# Designing a nanobody against the ParE protein

How can a binder cover exposed hydrocarbon without stranding the charged groups beside it? That is the problem posed by this site on the plasmid stabilization system protein ParE from Acetobacteraceae, where helices and a strand mix nonpolar side chains with acidic and basic ones. The binder is a 124-residue nanobody with three binding loops, CDR1 to CDR3.

Target sequence: MRLVWAPTAIRHLREAGGFIAQDNPDAADALIARIAETADSLALFPTSGRAAADGRRILSVPRTPFRLVYQLEGGIILILAVWHGARAWPFDPR

Starting nanobody: DVQLVESGGGLVHPGGSLRLSCAASGRTASIMQTGWFRQAPGKDREFVAAITRRGGSTYYADSVQGRFTISRDNDKNSVYLQMNSLKPEDTAVYYCAAGLVATADFDTDIFDYWGRGTQVTVSS

Predicted structure:
């Protein structure tokens, strides 16, 4: 399947890395890489995330508080969001 | 931060070849995809080719498929574009770009870092 990142998800990744980079640039690099590598694994294992509402799936990023929100559509894996598990924000940005 | 420096541009006759290099330095560990874009005078910047860090998957614009080859050397933090069978329409400034994600959508917005560009001129 083909992996595509929505613009919103890329912004979330940049924000997650940017927040940490102020105090620990090496940790920010490691976080970004782990999130991106976890997303890449979906090309081989597209159903590894748990099913959620509205055809969305959620995959936890190992050893981080972050989760990937994604969909499977027409041979495409669409990464919709990178979300911190402790945040109360809605998963469905308009 | 990440810095990208392109080299290998120049003047070549139609049918000739050039090899572009993109050397990355700085905090490169989070880069998951590197690519080449080009911009001819009066035109928008367009995708040429990309290569992923994981798995080494390669992507090409239709206009260069079969003539250009992207490759990378992880030890040197470098990505190369071998350009064969060059045509006058390949004349452009070529930009190296690097992104934090590997994605099959090559909009310029998905790339976080950009080089200054190297000129390629294909002329009789």
């Amino acid at each position: 399947m083909r992996l595509v990142w929505a613009p919103t998800a890329i912004r979330h990744l940049r924000e997650a890395g940017g927040f940490i980079a102020q105090d620990n640039p090496d940790a920010a690099d490691a976080l970004i890489a782990r999130i991106a590598e976890t997303a890449d694994s979906l090309a081989l294992f597209p159903t590894s995330g748990r099913a959620a509402a509205d055809g969305r799936r959620i995959l936890s990023v190992p050893r981080t508080p972050f989760r990937l929100v994604y969909q499977l559509e027409g041979g495409i894996i669409l990464i919709l969001a990178v979300w911190h598990g402790a945040r109360a924000w809605p998963f469905d940005p308009r | 931060d990440v810095q990208l420096v392109e080299s290998g541009g120049g003047l070549v006759h139609p049918g000739g070849s050039l090899r572009l290099s993109c050397a990355a330095s700085g905090r490169t560990a989070s880069i998951m995809q590197t690519g080449w874009f080009r911009q001819a005078p009066g035109k928008d910047r367009e995708f040429v080719a990309a290569i992923t860090r994981r798995g080494g998957s390669t992507y090409y614009a239709d206009s260069v498929q079969g003539r250009f080859t992207i490759s990378r050397d992880n030890d040197k933090n470098s990505v190369y574009l071998q350009m064969n069978s060059l045509k006058p329409e390949d004349t452009a400034v070529y930009y190296c770009a690097a992104g934090l994600v590997a994605t099959a959508d090559f909009d310029t917005d998905i790339f976080d870092y950009w080089g200054r560009g190297t000129q390629v001129t294909v002329s009789s």

All structures and binding outcomes here come from computation, and none from measurement. Residues are numbered sequentially along each chain, not by an antibody scheme. Each variant is compared with the baseline, the best design up to that point.

## 1. M32Q

What happens when Met32 in CDR1 becomes glutamine?

The mutation is predicted to be neutral, and the baseline stands. Methionine rests against the target's helical Ala33, Ala36 and Glu37, while glutamine keeps only Ala36. Nearby, the binder's Ser30 gains packing with target Asp29, and its Arg27 loses packing with target Asp26. Methionine's wider coverage seems to be worth little.

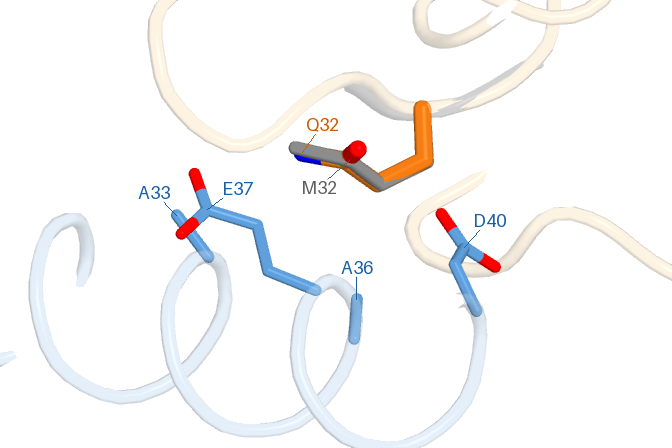
M32Q near target Ala33, Ala36, Glu37 and Asp40, with the old side chain gray, the new one orange and target residues blue. In every panel, a dashed line is a polar contact in that particular model; only those that persist from model to model count as bonds in the text.

## 2. T103F

How does phenylalanine fare in place of Thr103 in CDR3?

Predicted affinity decreases sharply. Threonine lies against Trp5 on the target's strand and hydrogen-bonds to its backbone. The variant cannot be placed reliably, but losing the hydroxyl and adding a large ring are both plausible causes.

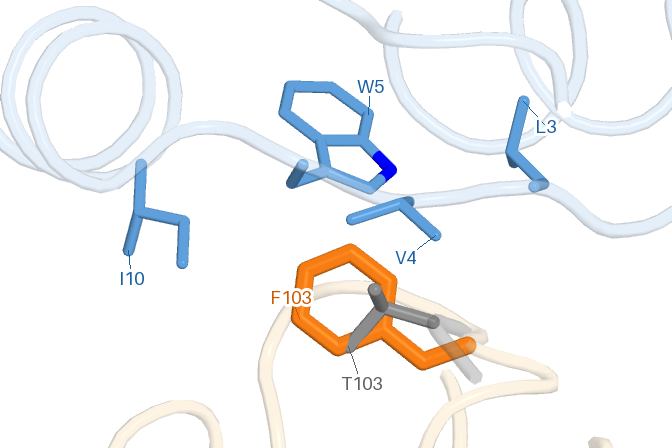
T103F beside target Leu3, Val4, Trp5 and Ile10.

## 3. I110E

What does a negative charge do at Ile110 in CDR3?

Glutamate is predicted to be deleterious. Isoleucine touches the target's helical Ile10, and the variant yields no dependable bound structure. A carboxylate would probably give up water here with little compensation from that hydrocarbon neighbor.

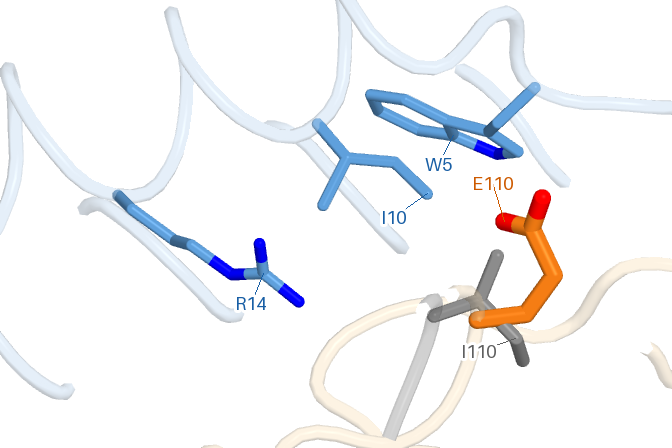
I110E with target Trp5, Ile10 and Arg14.

## 4. S30G

What follows from replacing Ser30 in CDR1 with glycine?

Predicted affinity decreases. Serine sits against target Ile32, whereas the variant's placement is uncertain. Glycine removes the side chain and loosens the backbone, either of which might unsettle the loop.

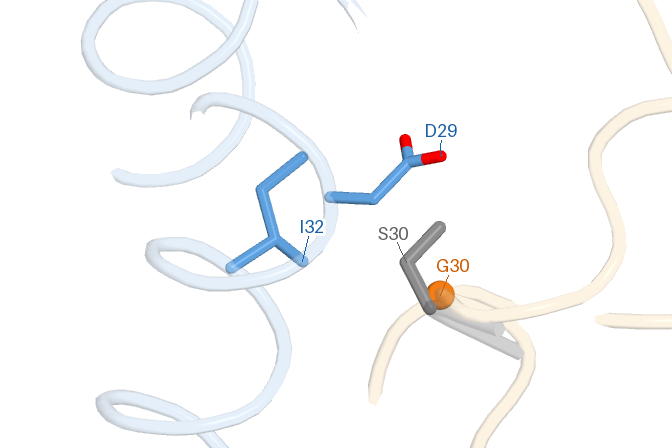
S30G near target Asp29 and Ile32.

## 5. I110V

How does shortening Ile110 to valine affect binding?

The mutation is predicted to be beneficial, and this variant becomes the baseline. Both residues contact target Ile10, so the contacts do not explain the gain. Valine, unlike glutamate, stays nonpolar, and its smaller size may fit more easily.

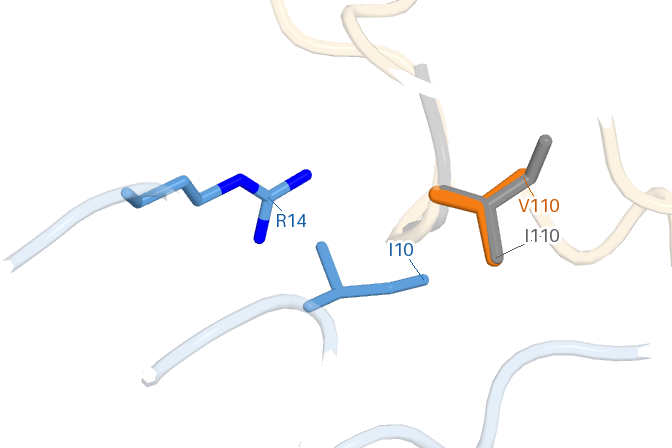
I110V beside target Ile10 and Arg14.

## 6. A104T

What is the effect of threonine at Ala104 in CDR3?

It is predicted to be deleterious. Alanine rests on target Arg2, and its backbone hydrogen-bonds to Arg2 and to the backbone of Leu3. Threonine preserves all this and adds side-chain hydrogen bonds to both, leaving the loss unexplained. In general, a new hydrogen bond must repay the cost of displacing water before it helps.

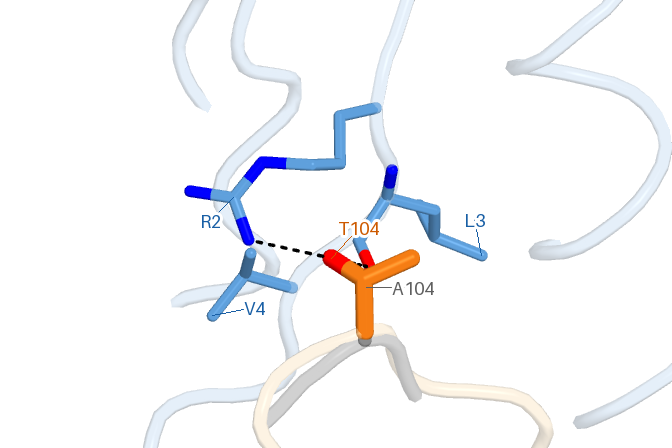
A104T alongside target Arg2, Leu3 and Val4.

## 7. M32Q

How does glutamine at the binder's position 32 behave with Val110 in place?

Again it is predicted to be neutral. In this baseline methionine contacts only target Ala36, as does glutamine. A similarly long polar side chain apparently covers that small patch just as well.

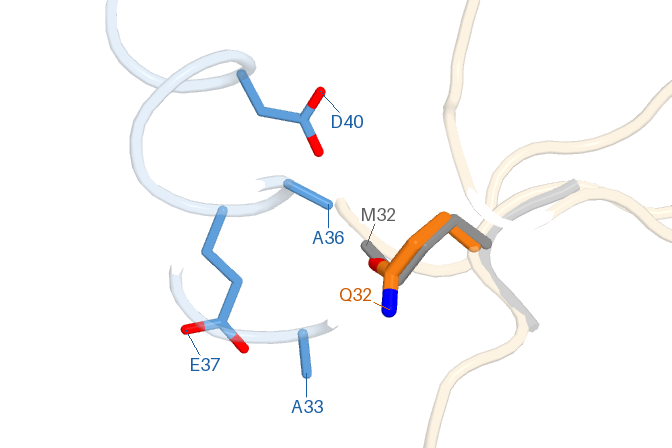
M32Q in the Val110 design, near target Ala33, Ala36, Glu37 and Asp40.

## 8. T103S

What happens when the binder's Thr103 becomes serine?

Predicted affinity holds about steady, so threonine stays. Serine retains the packing and backbone hydrogen bond with target Trp5. Elsewhere, binder Asp105 meets target Val4, while binder Ser30, Arg54 and Val101 lose packing with target Ile32, Glu37 and Ile10, respectively. The hydroxyl seems to matter more than threonine's methyl group.

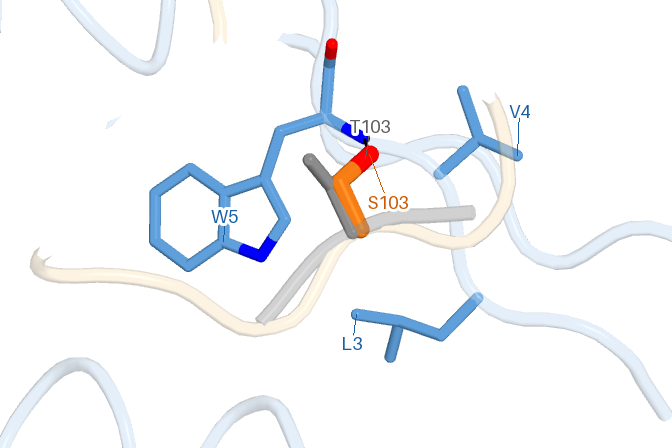
T103S beside target Leu3, Val4 and Trp5.

## 9. G55F

How does the design respond to phenylalanine at Gly55 in CDR2?

Predicted affinity increases greatly, making this the new baseline. Glycine has no persistent contact, but the ring settles against the target's helical Asp40 and Leu44. The binder's neighboring Arg54 also gains a hydrogen bond to the backbone of target Glu37. Covering previously unused nonpolar surface on Leu44 is a likely source of the gain.

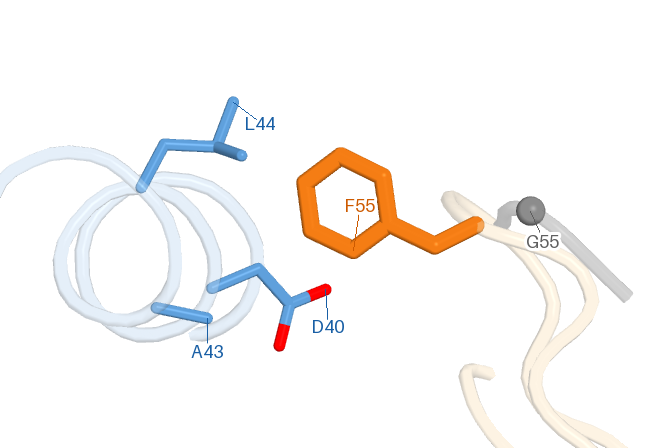
G55F with target Asp40, Ala43 and Leu44.

## 10. S30Q

What does the longer glutamine do in place of the binder's Ser30?

The mutation is predicted to be deleterious. Serine packs against target Ile32, while glutamine only grazes Asp29 and Ile32. Together with the glycine result, this suggests that the spot suits a side chain of about serine's size.

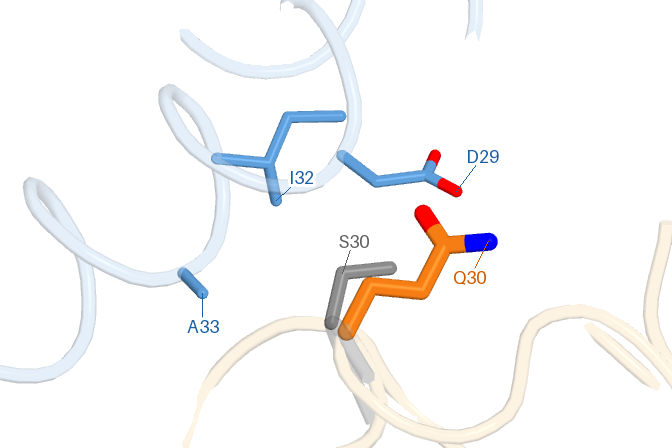
S30Q near target Asp29, Ile32 and Ala33.

## 11. A102W

How does tryptophan fare at Ala102 in CDR3?

It is predicted to be strongly deleterious. Alanine just brushes target Leu3, Trp5 and Asp40, and the variant has no trustworthy bound arrangement. The indole may be too large for the space between strand and helix: light contact need not mean spare room.

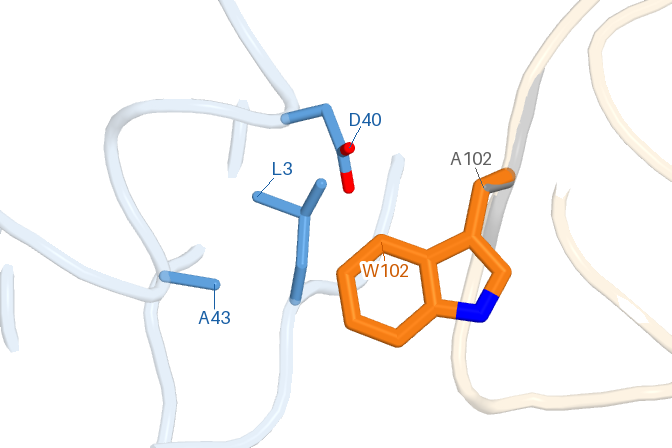
A102W among target Leu3, Asp40 and Ala43.

## 12. D112Y

What results from exchanging Asp112 in CDR3 for tyrosine?

Predicted affinity decreases steeply. Aspartate forms a salt bridge with target Arg14. Tyrosine instead lies against Ile10 and Arg14, and the backbone of binder Asp109 also loses its hydrogen bond to that arginine. Packing appears to be a poor substitute for these polar partners.

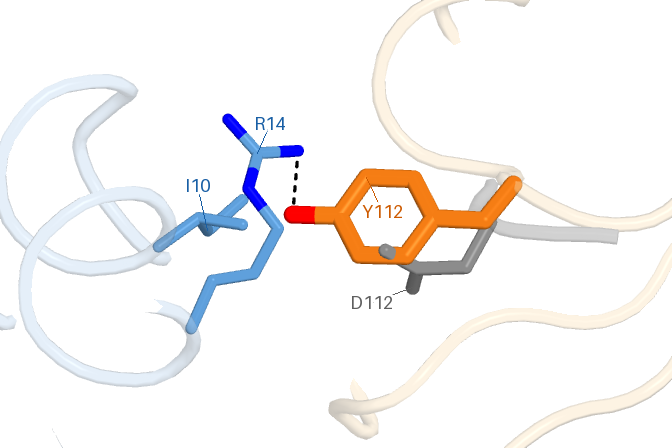
D112Y beside target Ile10 and Arg14.

## 13. A29T

What changes when Ala29 in CDR1 becomes threonine?

The mutation is predicted to be neutral and is not kept. Either residue only skims target Ala33, so the added atoms probably find little to engage.

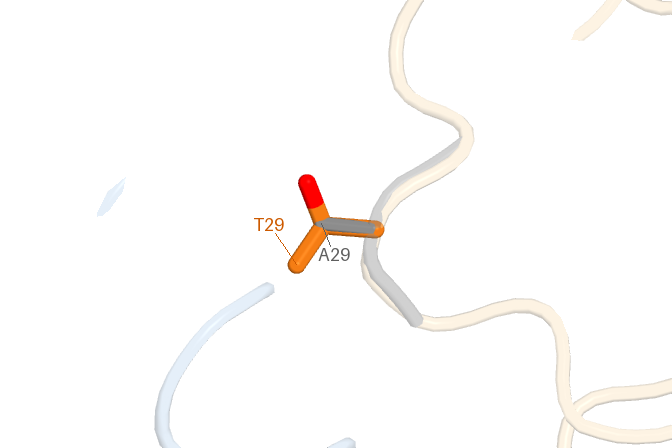
A29T, with no target residue close enough to be drawn.

## 14. M32R

How does a positive charge fare at the binder's Met32?

Predicted affinity is essentially unchanged, and methionine remains. It now touches target Ala33 and Ala36, whereas arginine touches Ala36 and Glu37 without forming a salt bridge. Nearness to an acidic residue does not guarantee a useful ion pair.

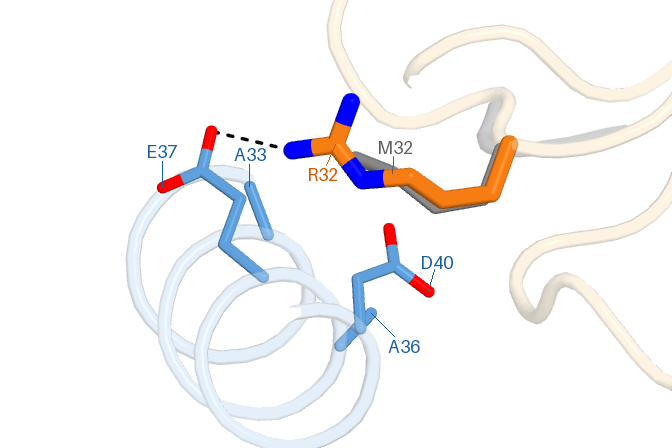
M32R near target Ala33, Ala36, Glu37 and Asp40.

## 15. L100I

What does swapping Leu100 in CDR3 for its isomer, isoleucine, do?

Predicted affinity increases, and the variant becomes the baseline. Leucine contacts target Ile32, while isoleucine also reaches Leu13 and Arg14, suggesting that its branching better matches these helices. CDR1 adjusts too: the Ala29 backbone and Ser30 gain hydrogen bonds to target Asp29. Binder Arg27 loses its salt bridge to that aspartate and its hydrogen bond to the backbone of target Pro25.

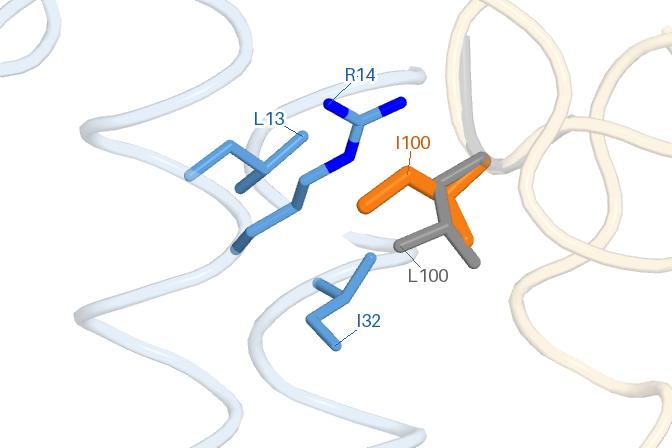
L100I among target Leu13, Arg14 and Ile32.

## 16. V101Y

What happens with tyrosine in place of Val101 in CDR3?

The mutation is predicted to be highly deleterious. Valine nestles against target Trp5 and Ile10, and tyrosine adds Leu13. Binder Phe55 reaches target Ser41, and binder Arg27 regains its bonds to Pro25 and Asp29 but loses its salt bridge to Asp26. The hydrogen bonds from binder Ala29 and Ser30 to target Asp29 disappear. Such distant changes suggest that the ring pushes the nanobody out of position.

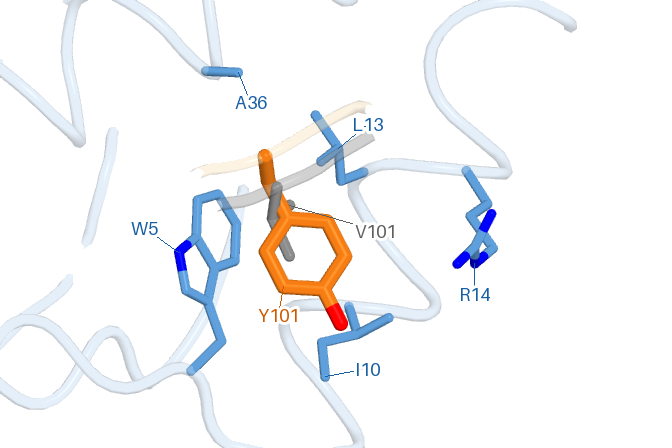
V101Y with target Trp5, Ile10, Leu13, Arg14 and Ala36.

## 17. T103I

How does isoleucine, branched like threonine, perform at the binder's position 103?

Predicted affinity decreases markedly. Threonine packs and hydrogen-bonds with target Trp5, but the variant's position on the target is unresolved. Since serine is tolerated and phenylalanine is not, the likely requirement is a small side chain bearing a hydroxyl.

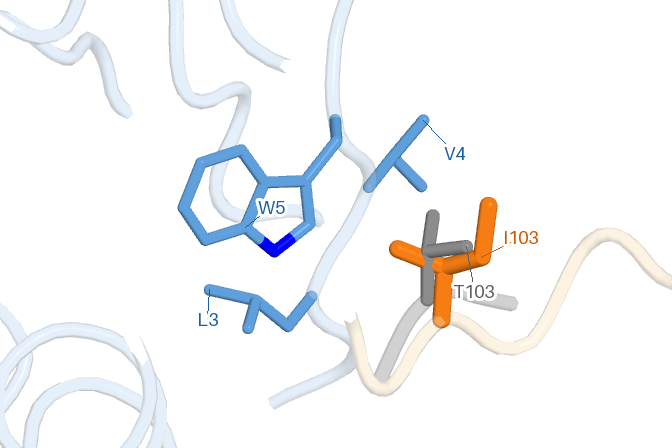
T103I beside target Leu3, Val4 and Trp5.

## What this target wants from a binder

The best design carries I110V, G55F and L100I. It has a confidently modelled interface and far higher predicted affinity than the start.

Final nanobody: DVQLVESGGGLVHPGGSLRLSCAASGRTASIMQTGWFRQAPGKDREFVAAITRRFGSTYYADSVQGRFTISRDNDKNSVYLQMNSLKPEDTAVYYCAAGIVATADFDTDVFDYWGRGTQVTVSS

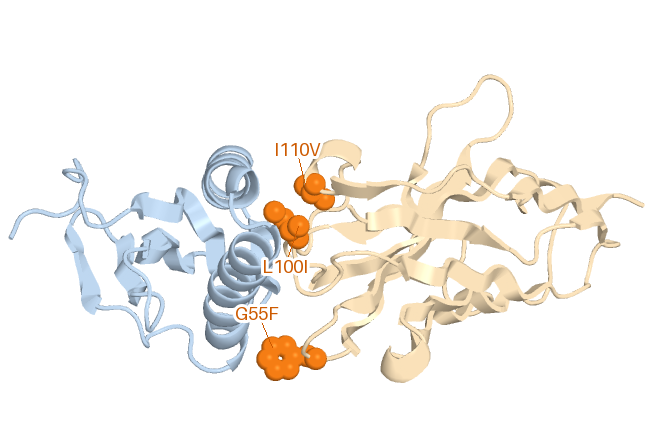
The final complex, with the target pale blue, the binder pale orange and side chains that differ from the start as orange spheres.

The predictions favor compact, branched nonpolar residues in CDR3: Ile100 against target Leu13, Arg14 and Ile32, Val101 against Trp5 and Ile10, and Val110 against Ile10. Along the target's strand, they favor alanine at binder positions 102 and 104, with threonine or serine at 103 to bond to the Trp5 backbone. Binder Asp112 supplies the negative charge facing target Arg14.

In CDR2, the predictions favor an aromatic ring at 55, over target Asp40 and Leu44. In CDR1, they favor serine at 30, beside target Asp29 and Ile32, while positions 29 and 32 tolerate the substitutions tried. Binder Arg27 pairs with target Asp26, though its importance is untested.

The changes to avoid, by these predictions, are bulky side chains at binder positions 101 to 103, threonine at 104, glutamate at 110, glycine or glutamine at 30, and trading the salt bridge at 112 for packing.